Designing a minibinder against GntX

A phenylalanine on a helix marks the binding site studied here, a hydrophobic spot reached by side chains from both ends of the binder. It belongs to the target, DNA utilization protein GntX from Chryseobacterium, whose sequence below may represent a single domain.

Target sequence: MILDLFFPNRCIECSRIIDSDLLVCSLCFEQIHFTHFDYSGDNIIREKCKLLFPIENTYALMRFEQDSLSQKIIHELKYKSRENAGKTLAEWTKERLNFNEEKPDILVSVPLHPKKLKERGYNQLHVFTETLSTFYHIHLTTN

Starting binder, 74 residues: LGDYAIIMISFKYRAKKDKDDDNKLRLPIPFGADGDKIVLNVTVNLDDINVEADDDDDDEPTYRVRVLLVYFVD

Computed backbone of the complex, before any changes:
């Protein structure tokens, strides 16, 4: 695209020029701390959540660590208008999350802290959840 | 939970049809943080999902719905 000649897409970690559909270069991709949780298995999130509600299964894509690439990735999703950030995260999720025989019927997106809901640009958050809905064929509900 | 970027939690609900629309289900979805418990009242059209009715007790049928909540960390 002509805009790519003036504003090339760059890795959010090292600023290397990368393909327009990527967030990170292949080298920096290796720095991402994916959880490798099994949706159907035990994990620390399940241990914490079962105290609050009769849950079934849990998952998280990656750890959120101070001063890490994961933090920069989430910042791009929440506050920046980088094209394809939400779709890229959904693709990473699709490669790792398997529902097996426990596929949800509906998907609901909620903020973790309701008072912080108003502080964010959020376009790519909606792209993420809409893309997941498409990838897994799960109905996405709106409020 | 703040140690994880995108958190997904699933659970099962037994949902009832909406009083005013025989083709919709009502689901009270809990969410919130730190002592703030909020319930989202979500409605969903039966046409949009493939769920089993628990029909043998036809006083008022219920539907088993598996819900995935997606939480975004700050």

That phenylalanine is target F128, touched by binder I6, M8 and F72. The binder's first strand makes backbone hydrogen bonds along target E56 to L61, and its fourth does so along target D105 to V110. All structures and effects on binding here come from computation rather than experiment. Each candidate mutates the reference, meaning the best binder so far.

1. What does V51I do in a binder loop? It is predicted to be neutral, and the reference stays. Valine and isoleucine both rest against target D105, so the extra carbon finds no new partner.

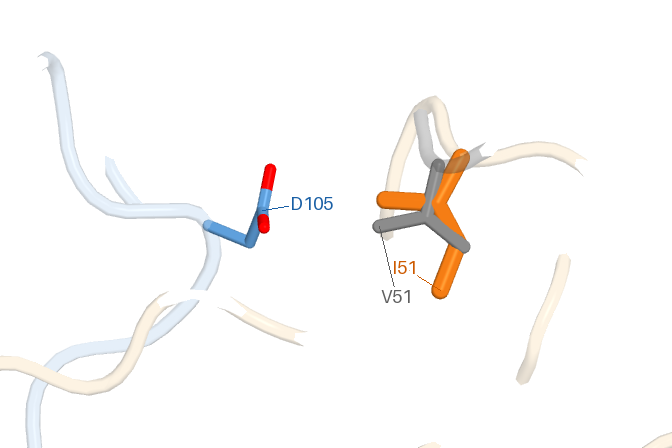
V51I beside target D105, with the old side chain gray, the new one orange and the target blue. The close-ups each come from a single predicted structure, whose polar contacts are dashed; a bond that most other predictions lack is treated as absent in the text.

2. How do I49L, V51A and R66E fare together? The candidate ranks lower. In the binder loop, position 49 moves from target H139 to I106, and position 51 lets go of target D105. On the fourth strand, position 66 keeps its backbone bonds but loses its salt bridge to target E56, as does binder K12. A glutamate may be unwelcome near the acidic target residues E56, E102 and D105, though its effect is not isolated.

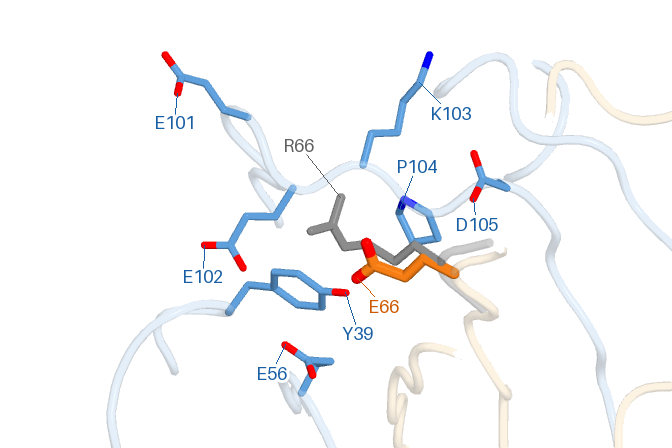
R66E with nearby target residues, including E56, E102, P104 and D105.

3. What about L40I, V51I and V70A? Predicted affinity is about the same, and none is kept. Binder I40, on the third strand, reaches target V110 and P111, while I51 stays against target D105. Binder A70 gives up target L107 but retains its backbone pairing. The gains and losses may offset each other.

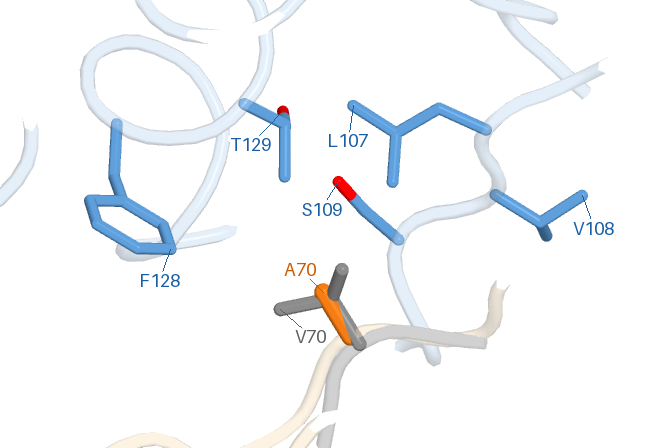
V70A among target L107, V108, S109, F128 and T129.

4. Does R66K, one positive side chain for another, matter? It ranks higher and becomes the reference. The arginine forms a salt bridge with target E56; the lysine instead hydrogen-bonds to the backbone of target K103 and lies along P104 and D105. The slimmer side chain may fit this target loop better, and the salt bridge appears dispensable.

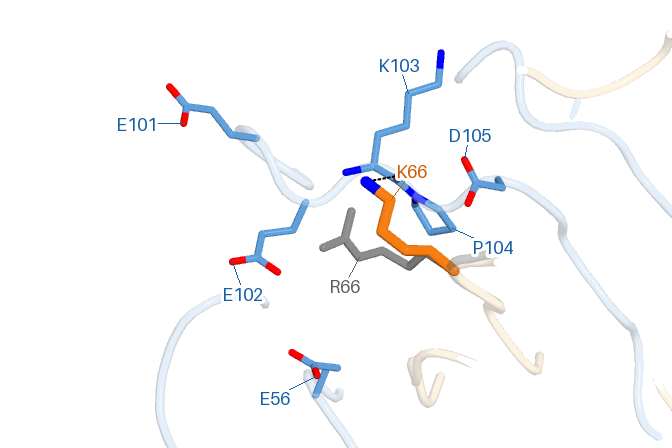
R66K with target E56 and the stretch from E101 to D105.

5. What happens when D74N neutralizes the binder's last side chain? The ranking holds steady, and the mutation is not kept. A salt bridge to target K78 gives way to hydrogen bonds with target K78 and R120, which plausibly compensate.

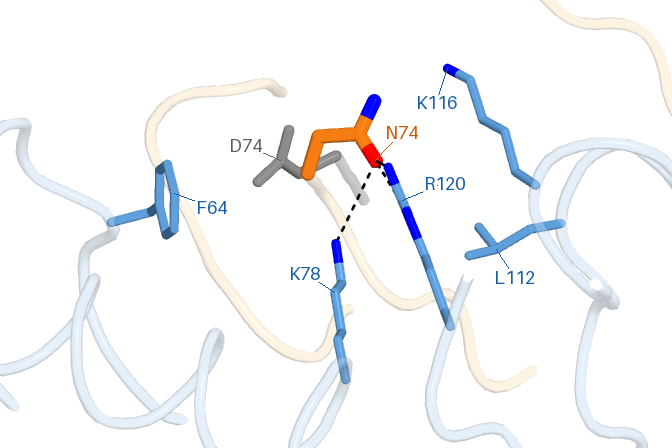
D74N near target K78, K116 and R120.

6. Where do D3N, F11Y and L68M leave the design? Predicted affinity is lower. Binder N3 keeps the backbone bond to target F64, Y11 shifts from target F53 to I55, and M68 adds target L107. Meanwhile, binder V70 loses that same leucine, and binder M8 loses target L97. Disturbed hydrophobic packing could be the cost, but no single mutation can be blamed.

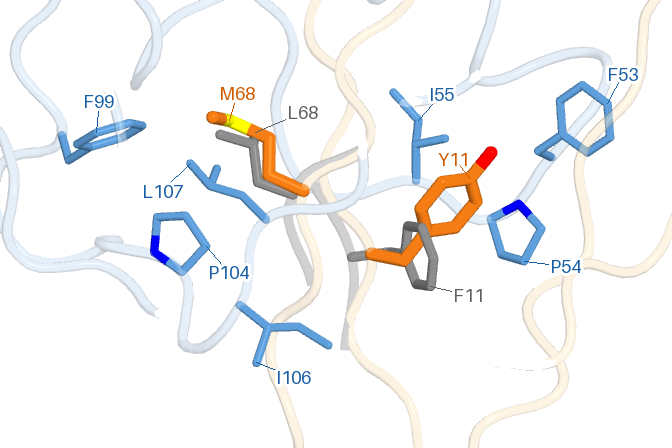
L68M and F11Y with target residues including F53, I55, F99 and L107.

7. Does R64Y change anything on the fourth strand? It is predicted to be harmless, but is not carried forward. Either side chain only grazes target D105, so little seems to be at stake.

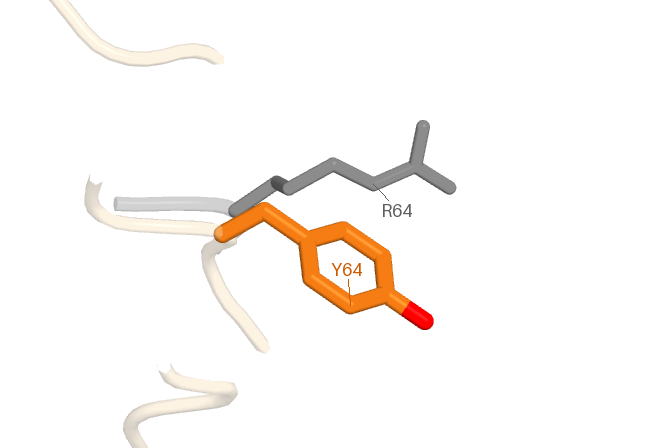
R64Y, with no target residue close enough to draw.

8. What comes of S10A, G32T and L68F? The set is predicted to be beneficial and joins K66 in the new reference. Binder F68 keeps the leucine's contacts with target F99 and P104 and extends to L97, suggesting that the ring fills this hydrophobic patch more fully. Binder A10 trades the serine's hydrogen bonds for nonpolar contact with target Y39 and N57, preserving its backbone pairing. Binder position 32 has no lasting contact either way. The gain belongs to the whole set, and comes despite lost backbone bonds to target L61 and M62.

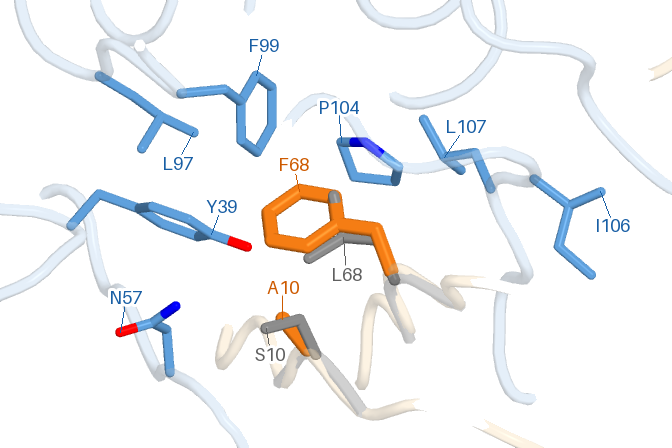
L68F and S10A with target residues including Y39, N57, L97, F99 and P104.

9. How does the smaller side chain of R64T compare? It ranks level with the reference, which stands. Threonine, like arginine and tyrosine, hardly reaches target D105.

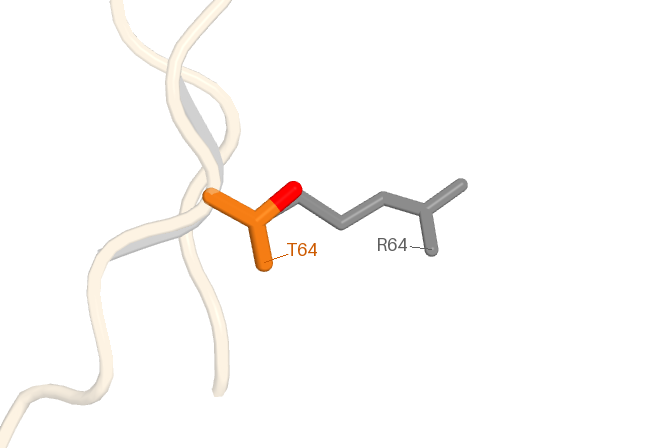
R64T, with no target residue within drawing range.

10. What is the effect of A10H, T43S and K66F? They are predicted to be deleterious. Binder F66 loses the lysine's hydrogen bond to target K103, H10 leaves target Y39, and S43 remains marginal beside target T141. Both new rings lean on target E56, E102 and P104, so they may be crowding one largely polar corner.

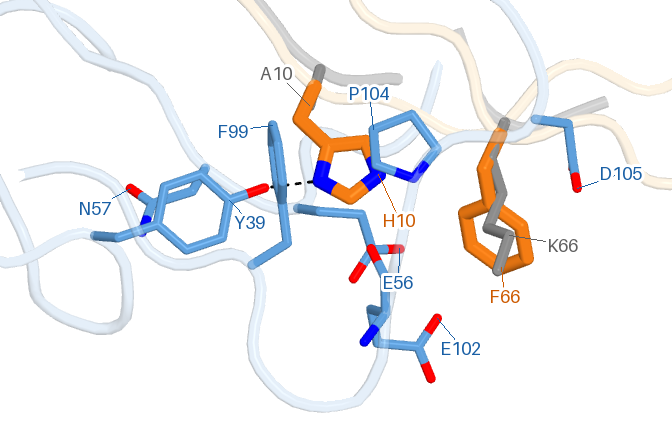
K66F and A10H with target residues including Y39, E56, E102 and P104.

11. Does V42I make a difference on the third strand? Predicted affinity is essentially unchanged, and valine stays. Both side chains touch target V108 and T141, a surface that seems to accept either size.

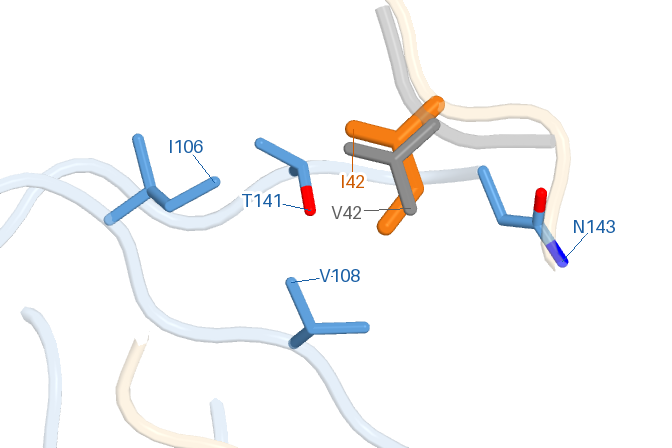
V42I beside target I106, V108, T141 and N143.

12. How do Y4L, K12N and D74E turn out? The combination is predicted to be neutral and is set aside. Binder L4 loses target T35 but holds the tyrosine's other partners, including target F37, I44 and I45. Binder N12 hydrogen-bonds to target E56, which the lysine lies against, and E74 pairs with target K78 and R120 instead of K78 and K116. Each replacement appears to do much of the old job.

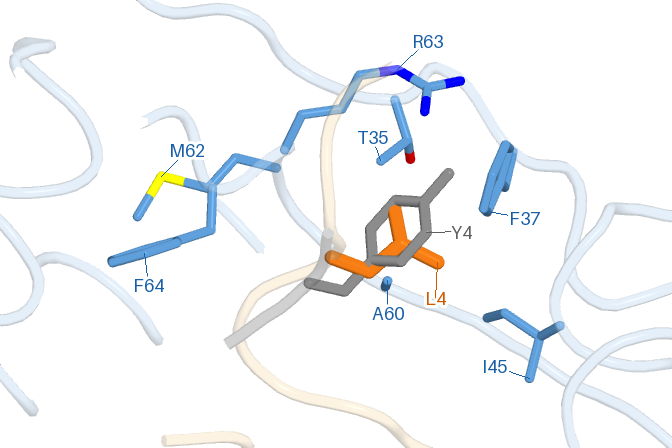
Y4L among target residues including T35, F37, I45, A60 and R63.

13. What does F11K do on the first strand? It ranks lower. The phenylalanine only skims target P54, I55 and E56, whereas the lysine contacts target F53, so the local contacts do not explain the result. Elsewhere, binder V42 and V44 lose target V108 and I106, hinting at a wider shift in how the binder sits.

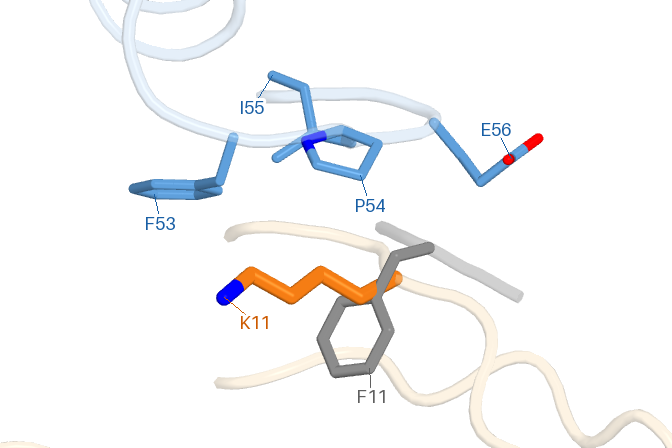
F11K beside target F53, P54, I55 and E56.

14. What follows from F31G, F68Y and V70L? Predicted affinity is far lower. Glycine removes the second strand's contact with target V110 and may loosen the fold. Binder Y68 adds target L107 but brings a hydroxyl into hydrophobic surroundings, while L70 adds target S109 and L132 and may crowd its neighbors. Any of these could contribute, and extra contacts evidently need not mean a better fit.

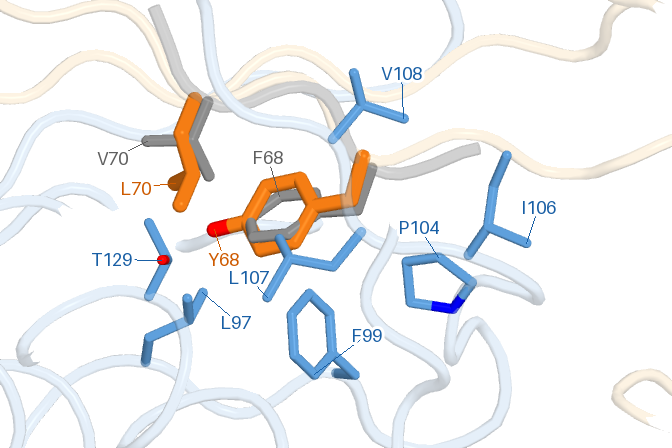
F68Y and V70L with target residues including L97, F99, L107 and T129.

15. Does the charge removed by D36N matter? The mutation is predicted to be neutral, leaving the reference in place. The aspartate, on the third strand, only brushes target H113, and the asparagine has no steady partner.

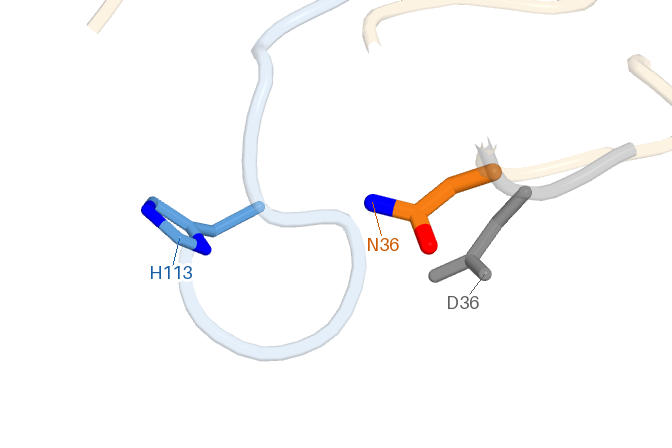
D36N near target H113.

16. How does the design respond to D3E, Y4W and V70T? Together they are predicted to be harmful. Binder E3 loses the salt bridge to target R63, while W4 touches the same residues as the tyrosine. Binder T70 hydrogen-bonds to target T129 but gives up nonpolar contact with target L107, F128 and T129. The lost salt bridge and a polar group in a greasy spot are both plausible causes.

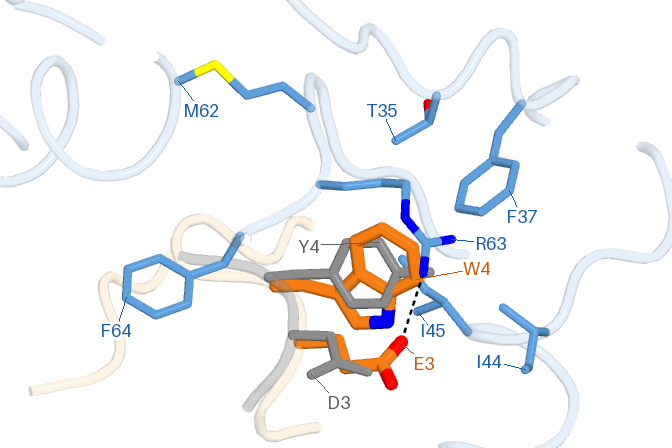
Y4W and D3E with target residues including F37, I44, I45, R63 and F64.

17. Where do A10L, F11K and F31W land? This candidate ranks lower. Binder L10 leaves target Y39 for E56 and P104, W31 keeps the contact with target V110, and K11 scarcely meets the target. Since F11K is predicted to be harmful alone, it may account for the drop without the other two.

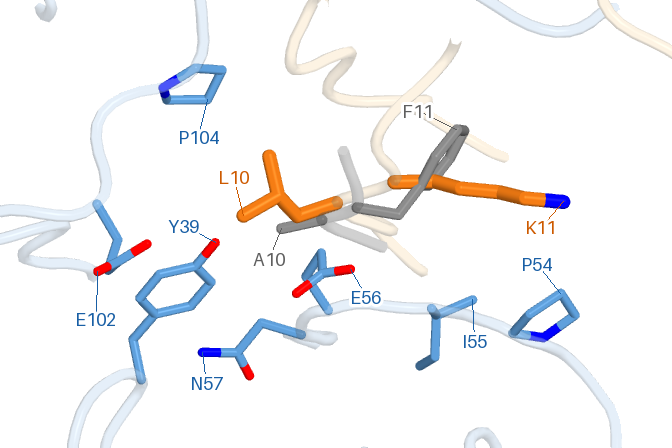
A10L and F11K with target residues including Y39, P54, E56, N57 and P104.

18. What does L1E do at the very start of the binder? It is predicted to be deleterious. The leucine lies against target I45 and K48, whereas the glutamate holds on to neither, despite the lysine's opposite charge. This target helix seems to favor a nonpolar partner.

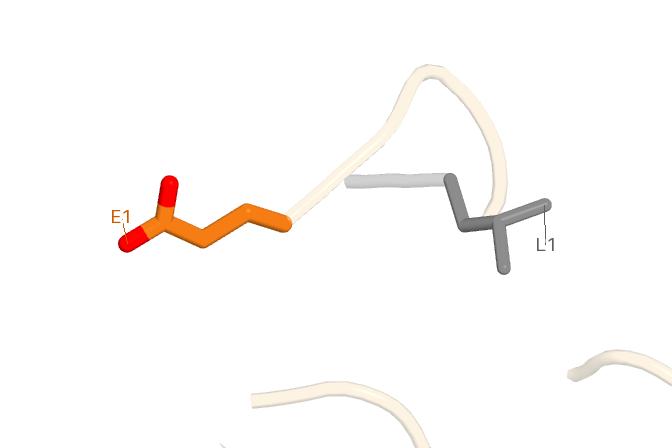
L1E, with the old binder laid onto the new pose and no target residue close enough to draw.

19. What do G2H, D48N and F72L bring? They are predicted to be harmless, with no gain, and are not kept. Binder position 2 stays at the fringe of target F64, and position 48 still touches target H139. Binder L72 retains target L125 but loses L77, F128 and T129. New contacts elsewhere, with target C49, L51 and L52, may make up the difference.

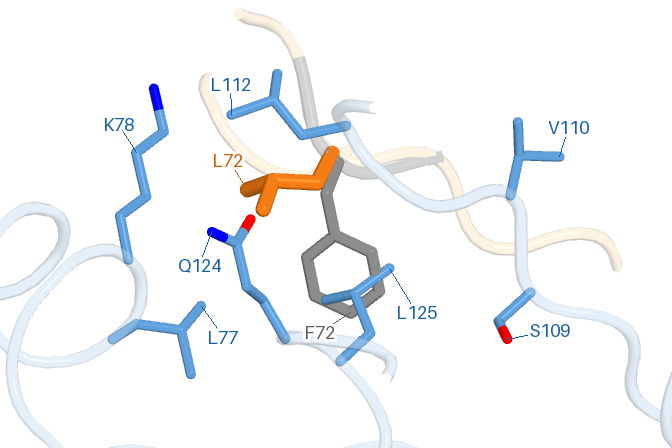
F72L with target residues including L77, K78, V110, Q124 and L125.

The best design is candidate 8, which carries R66K, S10A, G32T and L68F. It ranks far higher than the starting binder, and its interface is predicted with confidence.

Final sequence: LGDYAIIMIAFKYRAKKDKDDDNKLRLPIPFTADGDKIVLNVTVNLDDINVEADDDDDDEPTYRVKVFLVYFVD

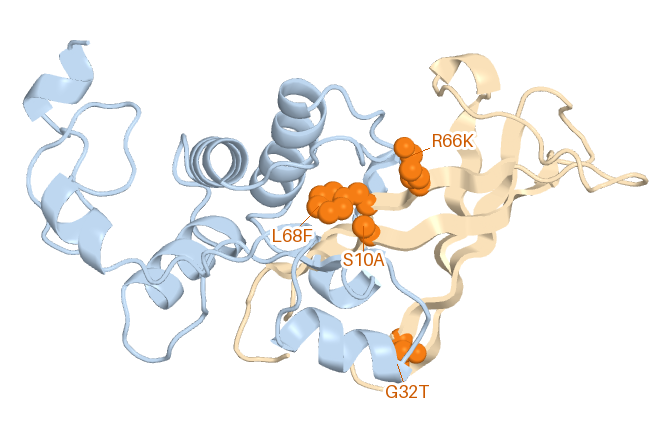
The final complex, with the target pale blue, the binder pale orange and the side chains that differ from the start as orange spheres.

The predictions favor a binder that pairs backbones with the target along two strands: binder positions 8 and 10 against target Y59, N57 and E56, and binder positions 66, 68 and 70 against target D105 to V110. Lysine at binder position 66, reaching the backbone of target K103, is the only mutation predicted to be helpful on its own. Phenylalanine at 68, facing target L97 and F99, and a small alanine at 10 are favored as part of a set.

Around these strands, the models favor nonpolar binder side chains: leucine at 1 and tyrosine or leucine at 4 near target I45, and valine at 70 near target F128. Alanine at 70 and leucine at 72 are tolerated in the combinations tried. Binder position 74 accepts an acid or an amide beside target K78, and positions 36, 42, 51 and 64 allow some variation.

The clearest things to avoid are glutamate at binder position 1 and lysine in place of F11, each of which lowers predicted affinity alone. With less certainty, because they come only in groups, the predictions also disfavor glutamate or phenylalanine at 66, bulky residues at 10, glycine at 31, methionine or tyrosine at 68, and leucine or threonine at 70.